Scientist: The target is a bacterial colicin/pyocin immunity protein: MNNKMDRNELIELVKKILDCEGTEEEVDEMISKLEQNVIDPDISDYIYYDDLTPEQIVDKALAYKPILL

The starting antibody Fv, numbered sequentially along each chain, is: VH: QVQLQQSGPRLVRPSQTLSLTCAISGDSVTSKRVYWSWIRQSPSRGLEWLGRTAYAGSWRNDYAVSVKSRITVNPDTSRNQFTLQLNSVTPEDTALYYCARLYLGQPGPGRGYLDYWGQGTLVTVSS VL: QSALTQPASVSGSPGQSITISCTGTSSNIGGHNYVNWYQQHPDKAPKVLLYEDSRRASGVSSRFSGSKSGNTASLTISGLQAEDQADYHCSSFVNKNELVFGGGTKLTVL

Predicted complex (target, then binder):
């Protein structure tokens, strides 16, 4: 069952987001899609606050280690 | 509805520290996609951005070059507020001080706009 | 002096259109940084009118429009009304994190 994007798909999505491809609402939808496809709750912070390449953003998000209860 | 309520002294003597507080209601000082900012306004210099703080995994601050050696912006999560400290003030620091929320619009550097402002505090620096 | 240059004053008659310019350099407006516009009535805090060069803030009349070309942004107000009489401030960024303002423009509606 393929319910998550792979690394290359995530990078292409982040490239579109950083290039602001579309209306404000369309970019927000892409950010929501990105958030639904990674465990890291902070991936949008990397986009909004950090000066990172798409590859750096994705690799940082994929390296995230969740805190287990 | 987001509201920003300012407080602090209106008269400060030269060489002392100016301290102002901005209390936030309807939002959190730790909210994503925003910066919490200080701006001042004077007849001689118009609107002048001083600095900002935001939480994104950790606290980050940016300060205007003109005041960077004298300024601190401090968040307080327990009171849901943020403060301005400006050290070693002179009469040139006399101004109307505002806090404001910077909302980060679409991604990329060099963006955001000030969508909510405090009421303003006129601070006079005089002997 | 201000990082962004605005005319000190502009005037117009009710029903006319006016344009307020905001000129910077390649280090701010010309460096692809967004321009915002704020309206300020006497004794009030500024209020955002336009953001991201031309997007209108919530509740702002379509009489307000913005554009940007090269180092210059423009605010156009069509169908001038008495309540448009105010100060207008442009802003942009130097580098990614330093917010800068124009000197402000006083609009008089005669």
């Amino acid at each position: 069952m393929n319910n998550k994007m792979d690394r290359n798909e995530l990078i292409e999505l982040v490239k579109k987001i950083l290039d602001c491809e579309g209306t404000e609402e369309e970019v927000d939808e892409m950010i929501s899609k990105l958030e639904q496809n990674v465990i890291d709750p902070d991936i949008s912070d990397y986009i909004y606050y950090d000066d990172l390449t798409p590859e750096q953003i994705v690799d940082k998000a994929l390296a995230y280690k969740p805190i287990l209860l | 509805q987001v509201q920003l309520q300012q407080s602090g002294p209106r008269l400060v003597r030269p060489s002392q520290t100016l301290s102002l507080t901005c209390a936030i209601s309807g939002d959190s000082v730790t909210s994503k996609r925003v910066y919490w900012s200080w701006i001042r306004q004077s007849p001689s210099r118009g609107l002048e951005w001083l600095g900002r703080t935001a939480y994104a995994g950790s606290w980050r601050n940016d300060y205007a070059v003109s005041v960077k050696s004298r300024i601190t912006v401090n968040p307080d999560t327990s009171r849901n507020q943020f403060t301005l400290q400006l050290n070693s003030v002179t009469p040139e620091d006399t101004a109307l001080y505002y806090c404001a929320r910077l909302y980060l619009g679409q991604p990329g550097p060099g963006r955001g706009y000030l969508d909510y402002w405090g009421q303003g505090t006129l601070v006079t620096v005089s002997s | 002096q201000s990082a962004l240059t605005q005319p000190a004053s502009v005037s117009g008659s009710p029903g006319q259109s006016i344009t307020i310019s905001c000129t910077g350099t390649s280090s701010n407006i010309g460096g692809h940084n967004y321009v915002n516009w704020y309206q300020q009535h006497p004794d009030k805090a500024p209020k955002v009118l336009l953001y991201e060069d031309s997007r209108r803030a919530s509740g702002v009349s379509s009489r307000f429009s913005g554009s940007k070309s090269g180092n210059t942004a423009s605010l156009t107000i069509s169908g001038l009304q008495a309540e448009d009489q105010a100060d207008y401030h442009c802003s942009s960024f130097v580098n990614k994190n330093e917010l800068v303002f124009g000197g402000g423009t006083k609009l008089t509606v005669l």

All structures and effects on binding here come from a prediction model, not from experiments.

The first mutant changes VH valine 34 to alanine, VH tyrosine 35 to arginine and VL tyrosine 51 to arginine. What happens?

Colleague: It is predicted to bind worse. In the parent sequence, VH Tyr35 rests against target Tyr49, which also hydrogen-bonds to the VH Val34 backbone. The mutant cannot be placed reliably, so lost aromatic packing is only a possible cause.

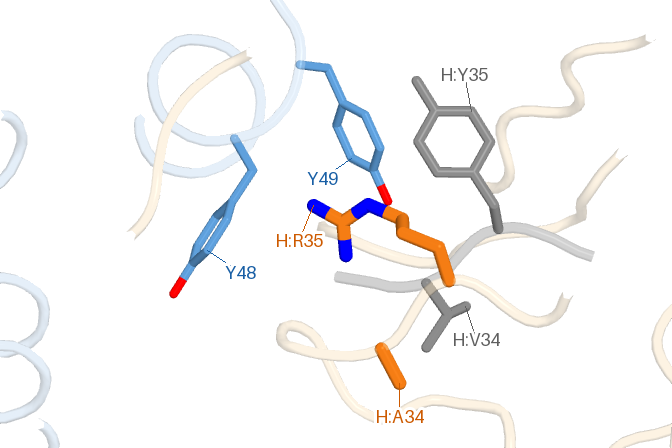
VH tyrosine 35 to arginine and valine 34 to alanine (old side chains gray, new orange), with target Tyr48 and Tyr49 (blue). Throughout, dashed lines are the polar contacts of just the one model drawn; the text counts only contacts that most of the models share.

Scientist: What about VH alanine 54 to tyrosine, VH alanine 56 to arginine and VL lysine 96 to tyrosine?

Colleague: Predicted affinity decreases sharply. Both alanines lie against target Tyr49, and VL Lys96 forms a salt bridge with target Asp51. No dependable structure emerges, but larger side chains may not fit where the alanines sit.

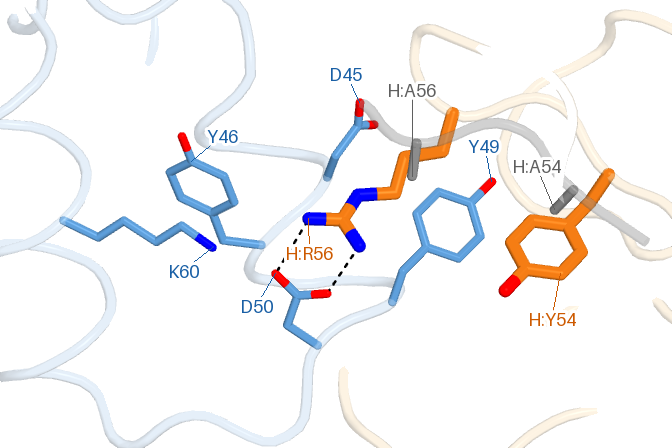
VH alanine 54 to tyrosine and alanine 56 to arginine, with target Asp45 and Tyr49.

Scientist: And VH glycine 57 to serine with VH glutamine 106 to arginine?

Colleague: The modelled interface improves, and this becomes the parent sequence. VH Ser57 adds a hydrogen bond to target Asp42. In CDR-H3, residue 106 trades packing against target Cys20 and Glu24 for contact with Glu21 and a hydrogen bond to the Gly22 backbone. VL Arg55 also gains a bond to the target's Glu21 backbone. Either mutation could be responsible.

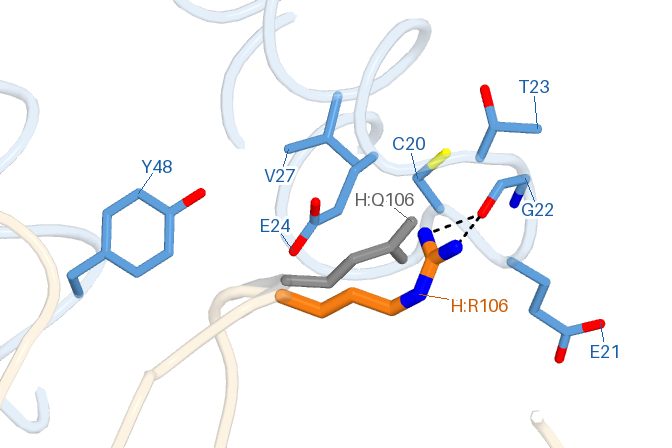
VH glutamine 106 to arginine, with target Cys20, Glu21, Gly22 and Glu24.

Scientist: Next, in VH, come arginine 33 to methionine, arginine 60 to lysine and glycine 105 to tyrosine.

Colleague: That is a poorer predicted binder. VH Met33 still lies against target Tyr48 but loses arginine's hydrogen bond to it and the salt bridge to Asp28. VH Lys60 keeps the bridge to target Asp50, and VH Tyr105 swaps a backbone bond to target Tyr48 for contact with Glu24. The missing charge at 33 is a plausible cause.

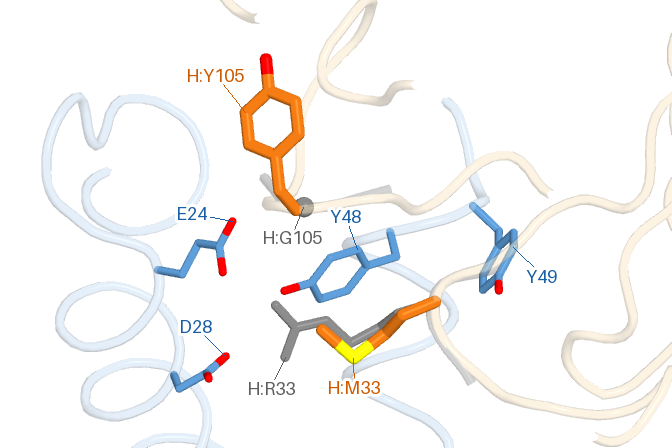
VH arginine 33 to methionine and glycine 105 to tyrosine, with target Glu24, Asp28 and Tyr48.

Scientist: How do VH serine 31 to glycine, arginine 33 to lysine and glycine 105 to proline fare?

Colleague: Predicted affinity increases, and all three carry forward. VH Lys33 keeps the bridge to target Asp28, though not the hydrogen bond to Tyr48. VH Pro105 gives up glycine's backbone bond to target Tyr48, settles against Glu24 and may stiffen CDR-H3. VH residue 31 only grazes the target either way.

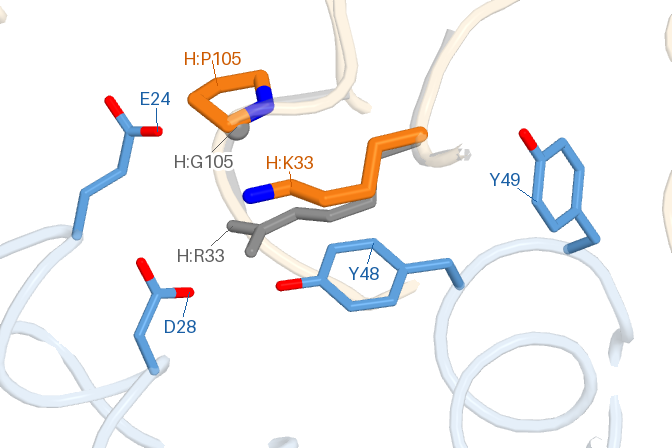
VH arginine 33 to lysine and glycine 105 to proline, with target Glu24, Asp28 and Tyr48.

Scientist: What of VH tyrosine 103 to histidine, VL asparagine 33 to glycine and VL asparagine 95 to glycine?

Colleague: The combination is predicted to be advantageous and joins the parent sequence. VH His103 touches and hydrogen-bonds to target Glu24 as tyrosine did, and neither VL position makes a lasting contact, so local contacts don't explain the gain. Elsewhere, VH Arg106 gains a salt bridge to target Glu21, VH Arg60 bonds to the target's Tyr49 backbone, and VH Pro107 exchanges target Val27 for Leu18.

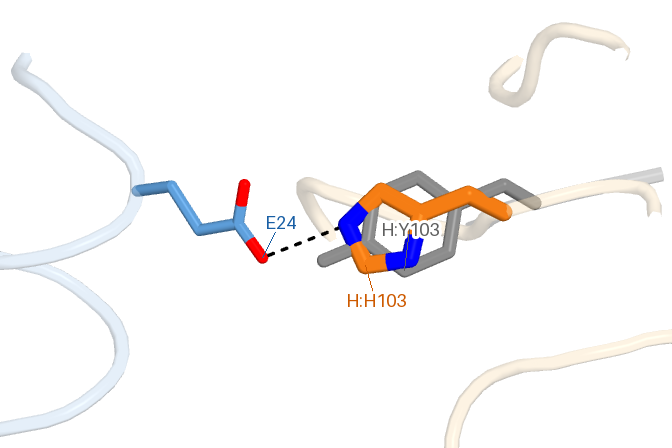
VH tyrosine 103 to histidine, with target Glu24.

Scientist: Now take VH lysine 33 to leucine, VL arginine 55 to lysine and VL lysine 96 to valine.

Colleague: The modelled interface deteriorates badly. VH Lys33 by now bridges both target Glu24 and Asp28, which leucine cannot do. VL Lys55 loses arginine's hydrogen bonds to the target backbone at Glu21 and Gly22. New contacts, including VL Val96 against target Asp51, apparently don't compensate.

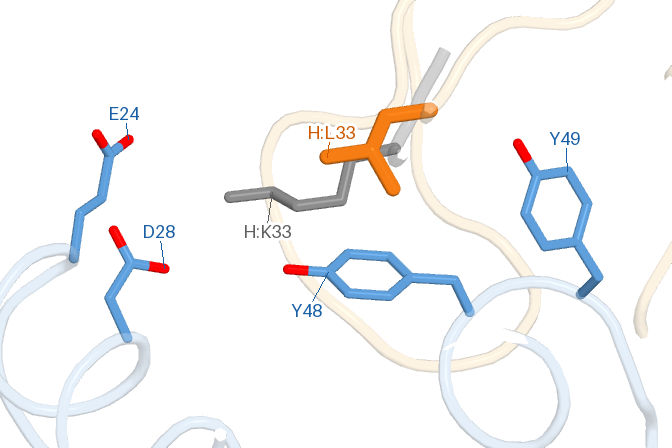
VH lysine 33 to leucine, with target Glu24 and Asp28.

Scientist: And VH lysine 33 to arginine with VH arginine 106 to leucine?

Colleague: This mutant is predicted to bind worse. VH Arg33 gains a hydrogen bond to target Tyr48 but misses Glu24. VH Leu106 lies against target Val27, giving up the Glu21 salt bridge and the bonds to the Cys20 and Gly22 backbone. That target loop seems to prefer a hydrogen-bond donor.

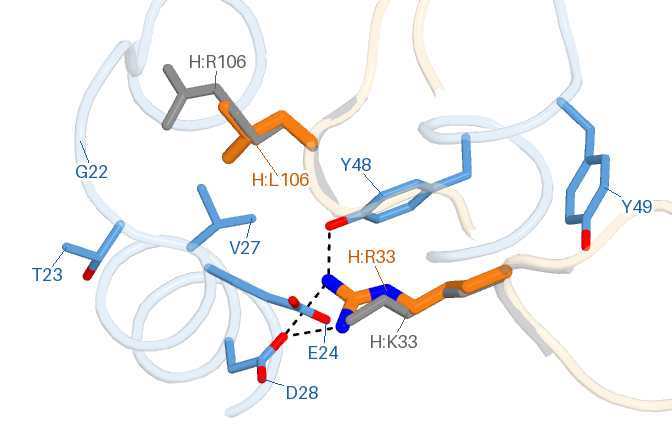
VH lysine 33 to arginine and arginine 106 to leucine, with target Gly22, Val27 and Asp28.

Scientist: What follows from VH lysine 33 to phenylalanine, arginine 60 to tyrosine and proline 105 to tyrosine?

Colleague: They are predicted to be very damaging. The mutant's placement is uncertain, but neutral rings cannot replace the salt bridges from VH Lys33 and Arg60 to target Glu24, Asp28 and Asp50.

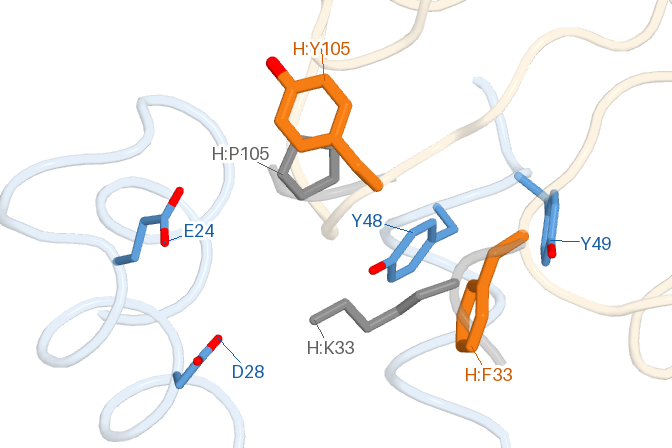
VH lysine 33 to phenylalanine and proline 105 to tyrosine, with target Glu24 and Asp28.

Scientist: Consider VH tyrosine 35 to valine, serine 57 to glutamate and arginine 60 to glutamate.

Colleague: Predicted affinity decreases greatly. VH Val35 hardly reaches target Tyr49, and VH Glu60 loses arginine's hold on target Tyr49 and Asp50. VH Glu57 drops the bond to target Asp42 and pairs with the target's Lys60, but sits near its Asp50. Added negative charge probably suits this acidic surface poorly.

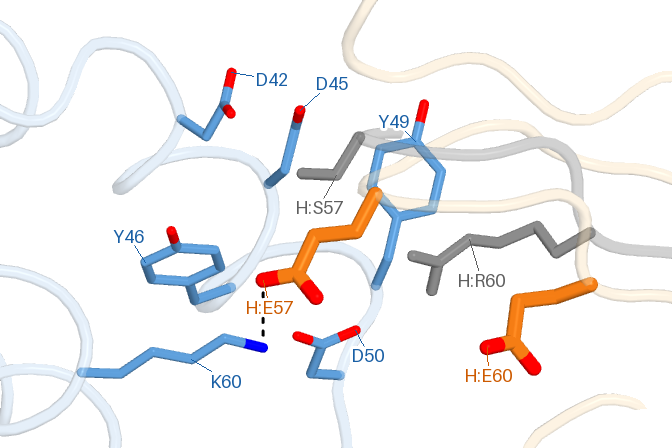
VH serine 57 to glutamate and arginine 60 to glutamate, with target Tyr49, Asp50 and Lys60.

Scientist: How about VH tyrosine 55 to asparagine and arginine 106 to glutamate?

Colleague: It is a much poorer predicted binder. VH Tyr55 only brushes target Tyr49, whereas VH Arg106 pairs with target Glu21. Charge reversal is the likelier cause, though there is no trustworthy structure to confirm it.

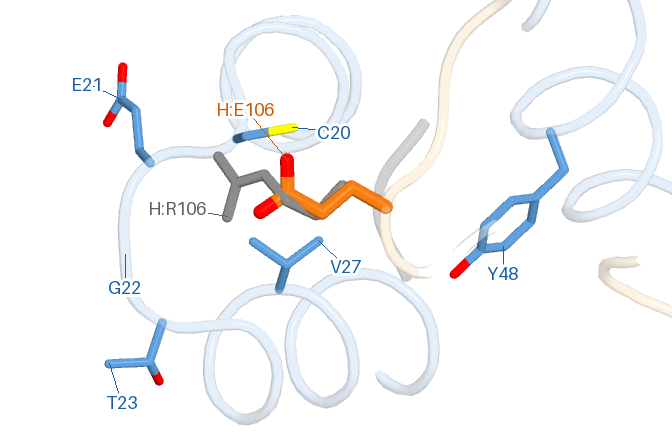
VH arginine 106 to glutamate, with target Cys20, Glu21 and Gly22.

Scientist: And VH lysine 33 to arginine, histidine 103 to tyrosine and proline 105 to glycine?

Colleague: The modelled interface deteriorates with these reversions. Each loosens contact with target Glu24: VH Arg33 lacks the salt bridge, VH Tyr103 now only skims it, and VH Gly105 bonds to target Tyr48 instead. A new hydrogen bond from VH Tyr113 to target Glu24 seems insufficient.

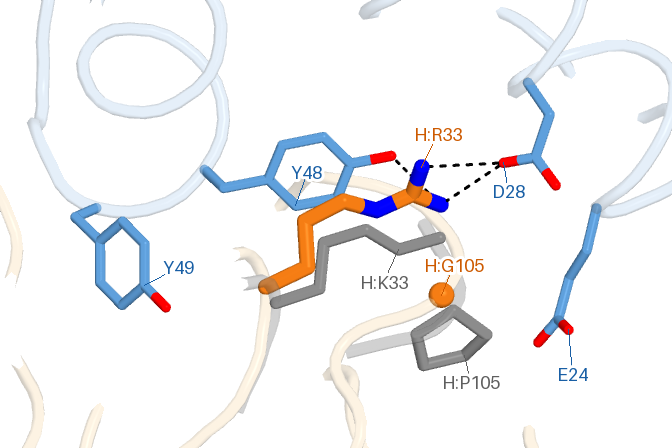
VH lysine 33 to arginine and proline 105 to glycine, with target Glu24 and Tyr48.

Scientist: What happens with VH lysine 32 to isoleucine, serine 57 to histidine and arginine 106 to histidine?

Colleague: They are predicted to be tolerated, with no clear change, so the parent sequence stays. VH Ile32 loses the bridge to target Asp45, and VH His106 keeps only the bond to the target's Gly22 backbone. VH His57 nestles against target Asp42, Asp45 and Tyr46, which may offset those losses.

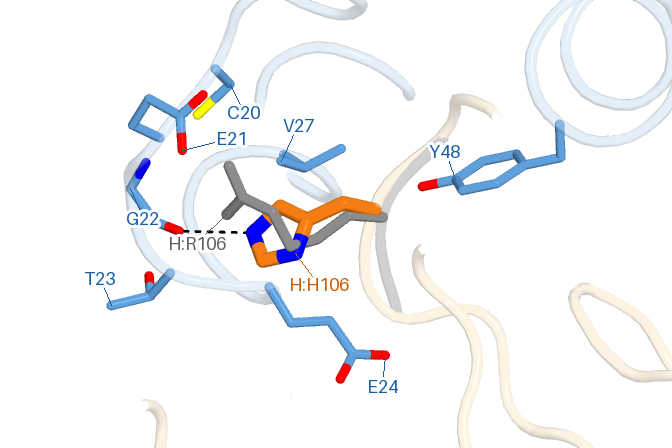
VH arginine 106 to histidine, with target Glu21 and Gly22.

Scientist: Next are VH glycine 31 to asparagine, VH proline 105 to glycine and VL arginine 55 to tyrosine.

Colleague: That mutant is predicted to bind far worse. It removes the proline lying against target Glu24 and the arginine bonded to the target's Glu21 and Gly22 backbone. Either could matter, but the modelled complex is too uncertain to say.

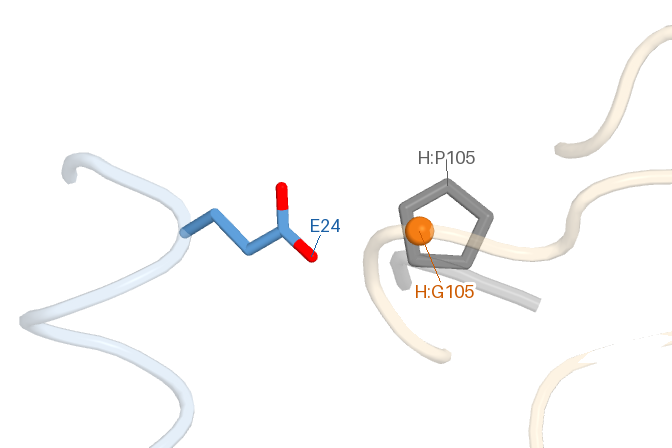
VH proline 105 to glycine, with target Glu24.

Scientist: And VH lysine 32 to arginine, lysine 33 to arginine and proline 105 to arginine?

Colleague: Predicted affinity decreases steeply. VH Arg32 loses the bridge to target Asp45, and VH Arg33 the one to target Glu24, which VH Arg105 takes over. VH Ala54 also parts from target Tyr49. Fit appears to matter more than added positive charge.

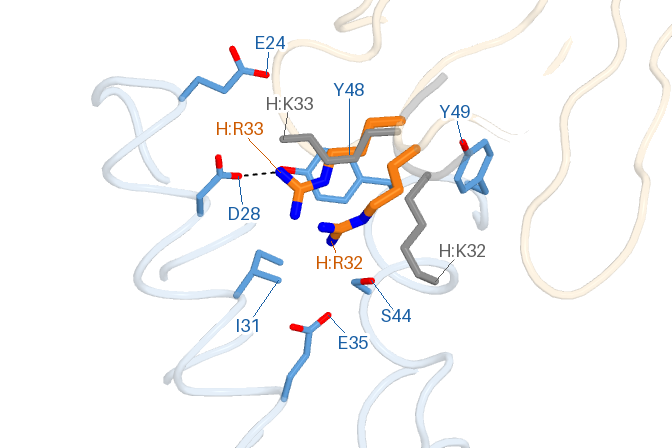
VH lysine 32 to arginine and lysine 33 to arginine, with target Glu24, Asp28 and Tyr49.

Scientist: Which design is best overall?

Colleague: The one carrying VH Gly31, Lys33, Ser57, His103, Pro105 and Arg106, plus VL Gly33 and Gly95. It is predicted to bind far better than the start, with a confidently modelled interface: VH: QVQLQQSGPRLVRPSQTLSLTCAISGDSVTGKKVYWSWIRQSPSRGLEWLGRTAYASSWRNDYAVSVKSRITVNPDTSRNQFTLQLNSVTPEDTALYYCARLHLPRPGPGRGYLDYWGQGTLVTVSS VL: QSALTQPASVSGSPGQSITISCTGTSSNIGGHGYVNWYQQHPDKAPKVLLYEDSRRASGVSSRFSGSKSGNTASLTISGLQAEDQADYHCSSFVGKNELVFGGGTKLTVL

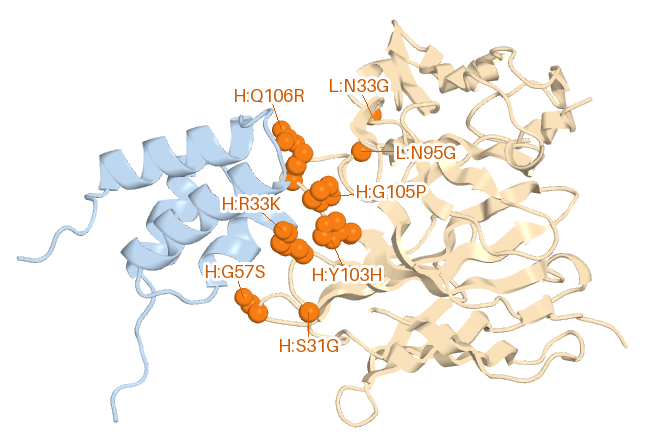
The final complex, with the target pale blue, the binder pale orange and mutated side chains as orange spheres.

Scientist: So what does this target want from a binder?

Colleague: The predictions favor close packing around target Tyr48 and Tyr49, supplied by aromatic VH Tyr35, small Ala54 and Ala56, and nonpolar Leu104 and Pro107, with backbone hydrogen bonds from VH 33 and 34.

Around that core they favor well-placed positive charges and hydrogen-bond donors: VH Lys33 for target Glu24 and Asp28, VH Arg60 for target Asp50, and VH Arg106 and VL Arg55 for the target loop from Cys20 to Gly22. VH His103 and Pro105 cover target Glu24, while serine or histidine at VH 57 meets target Asp42.

They disfavor hydrophobic residues at VH 33, bulk at VH 54 and 56, glutamate at VH 57, 60 or 106, and treating lysine and arginine as interchangeable. Every mutant combines several mutations, so each single-position preference remains an inference.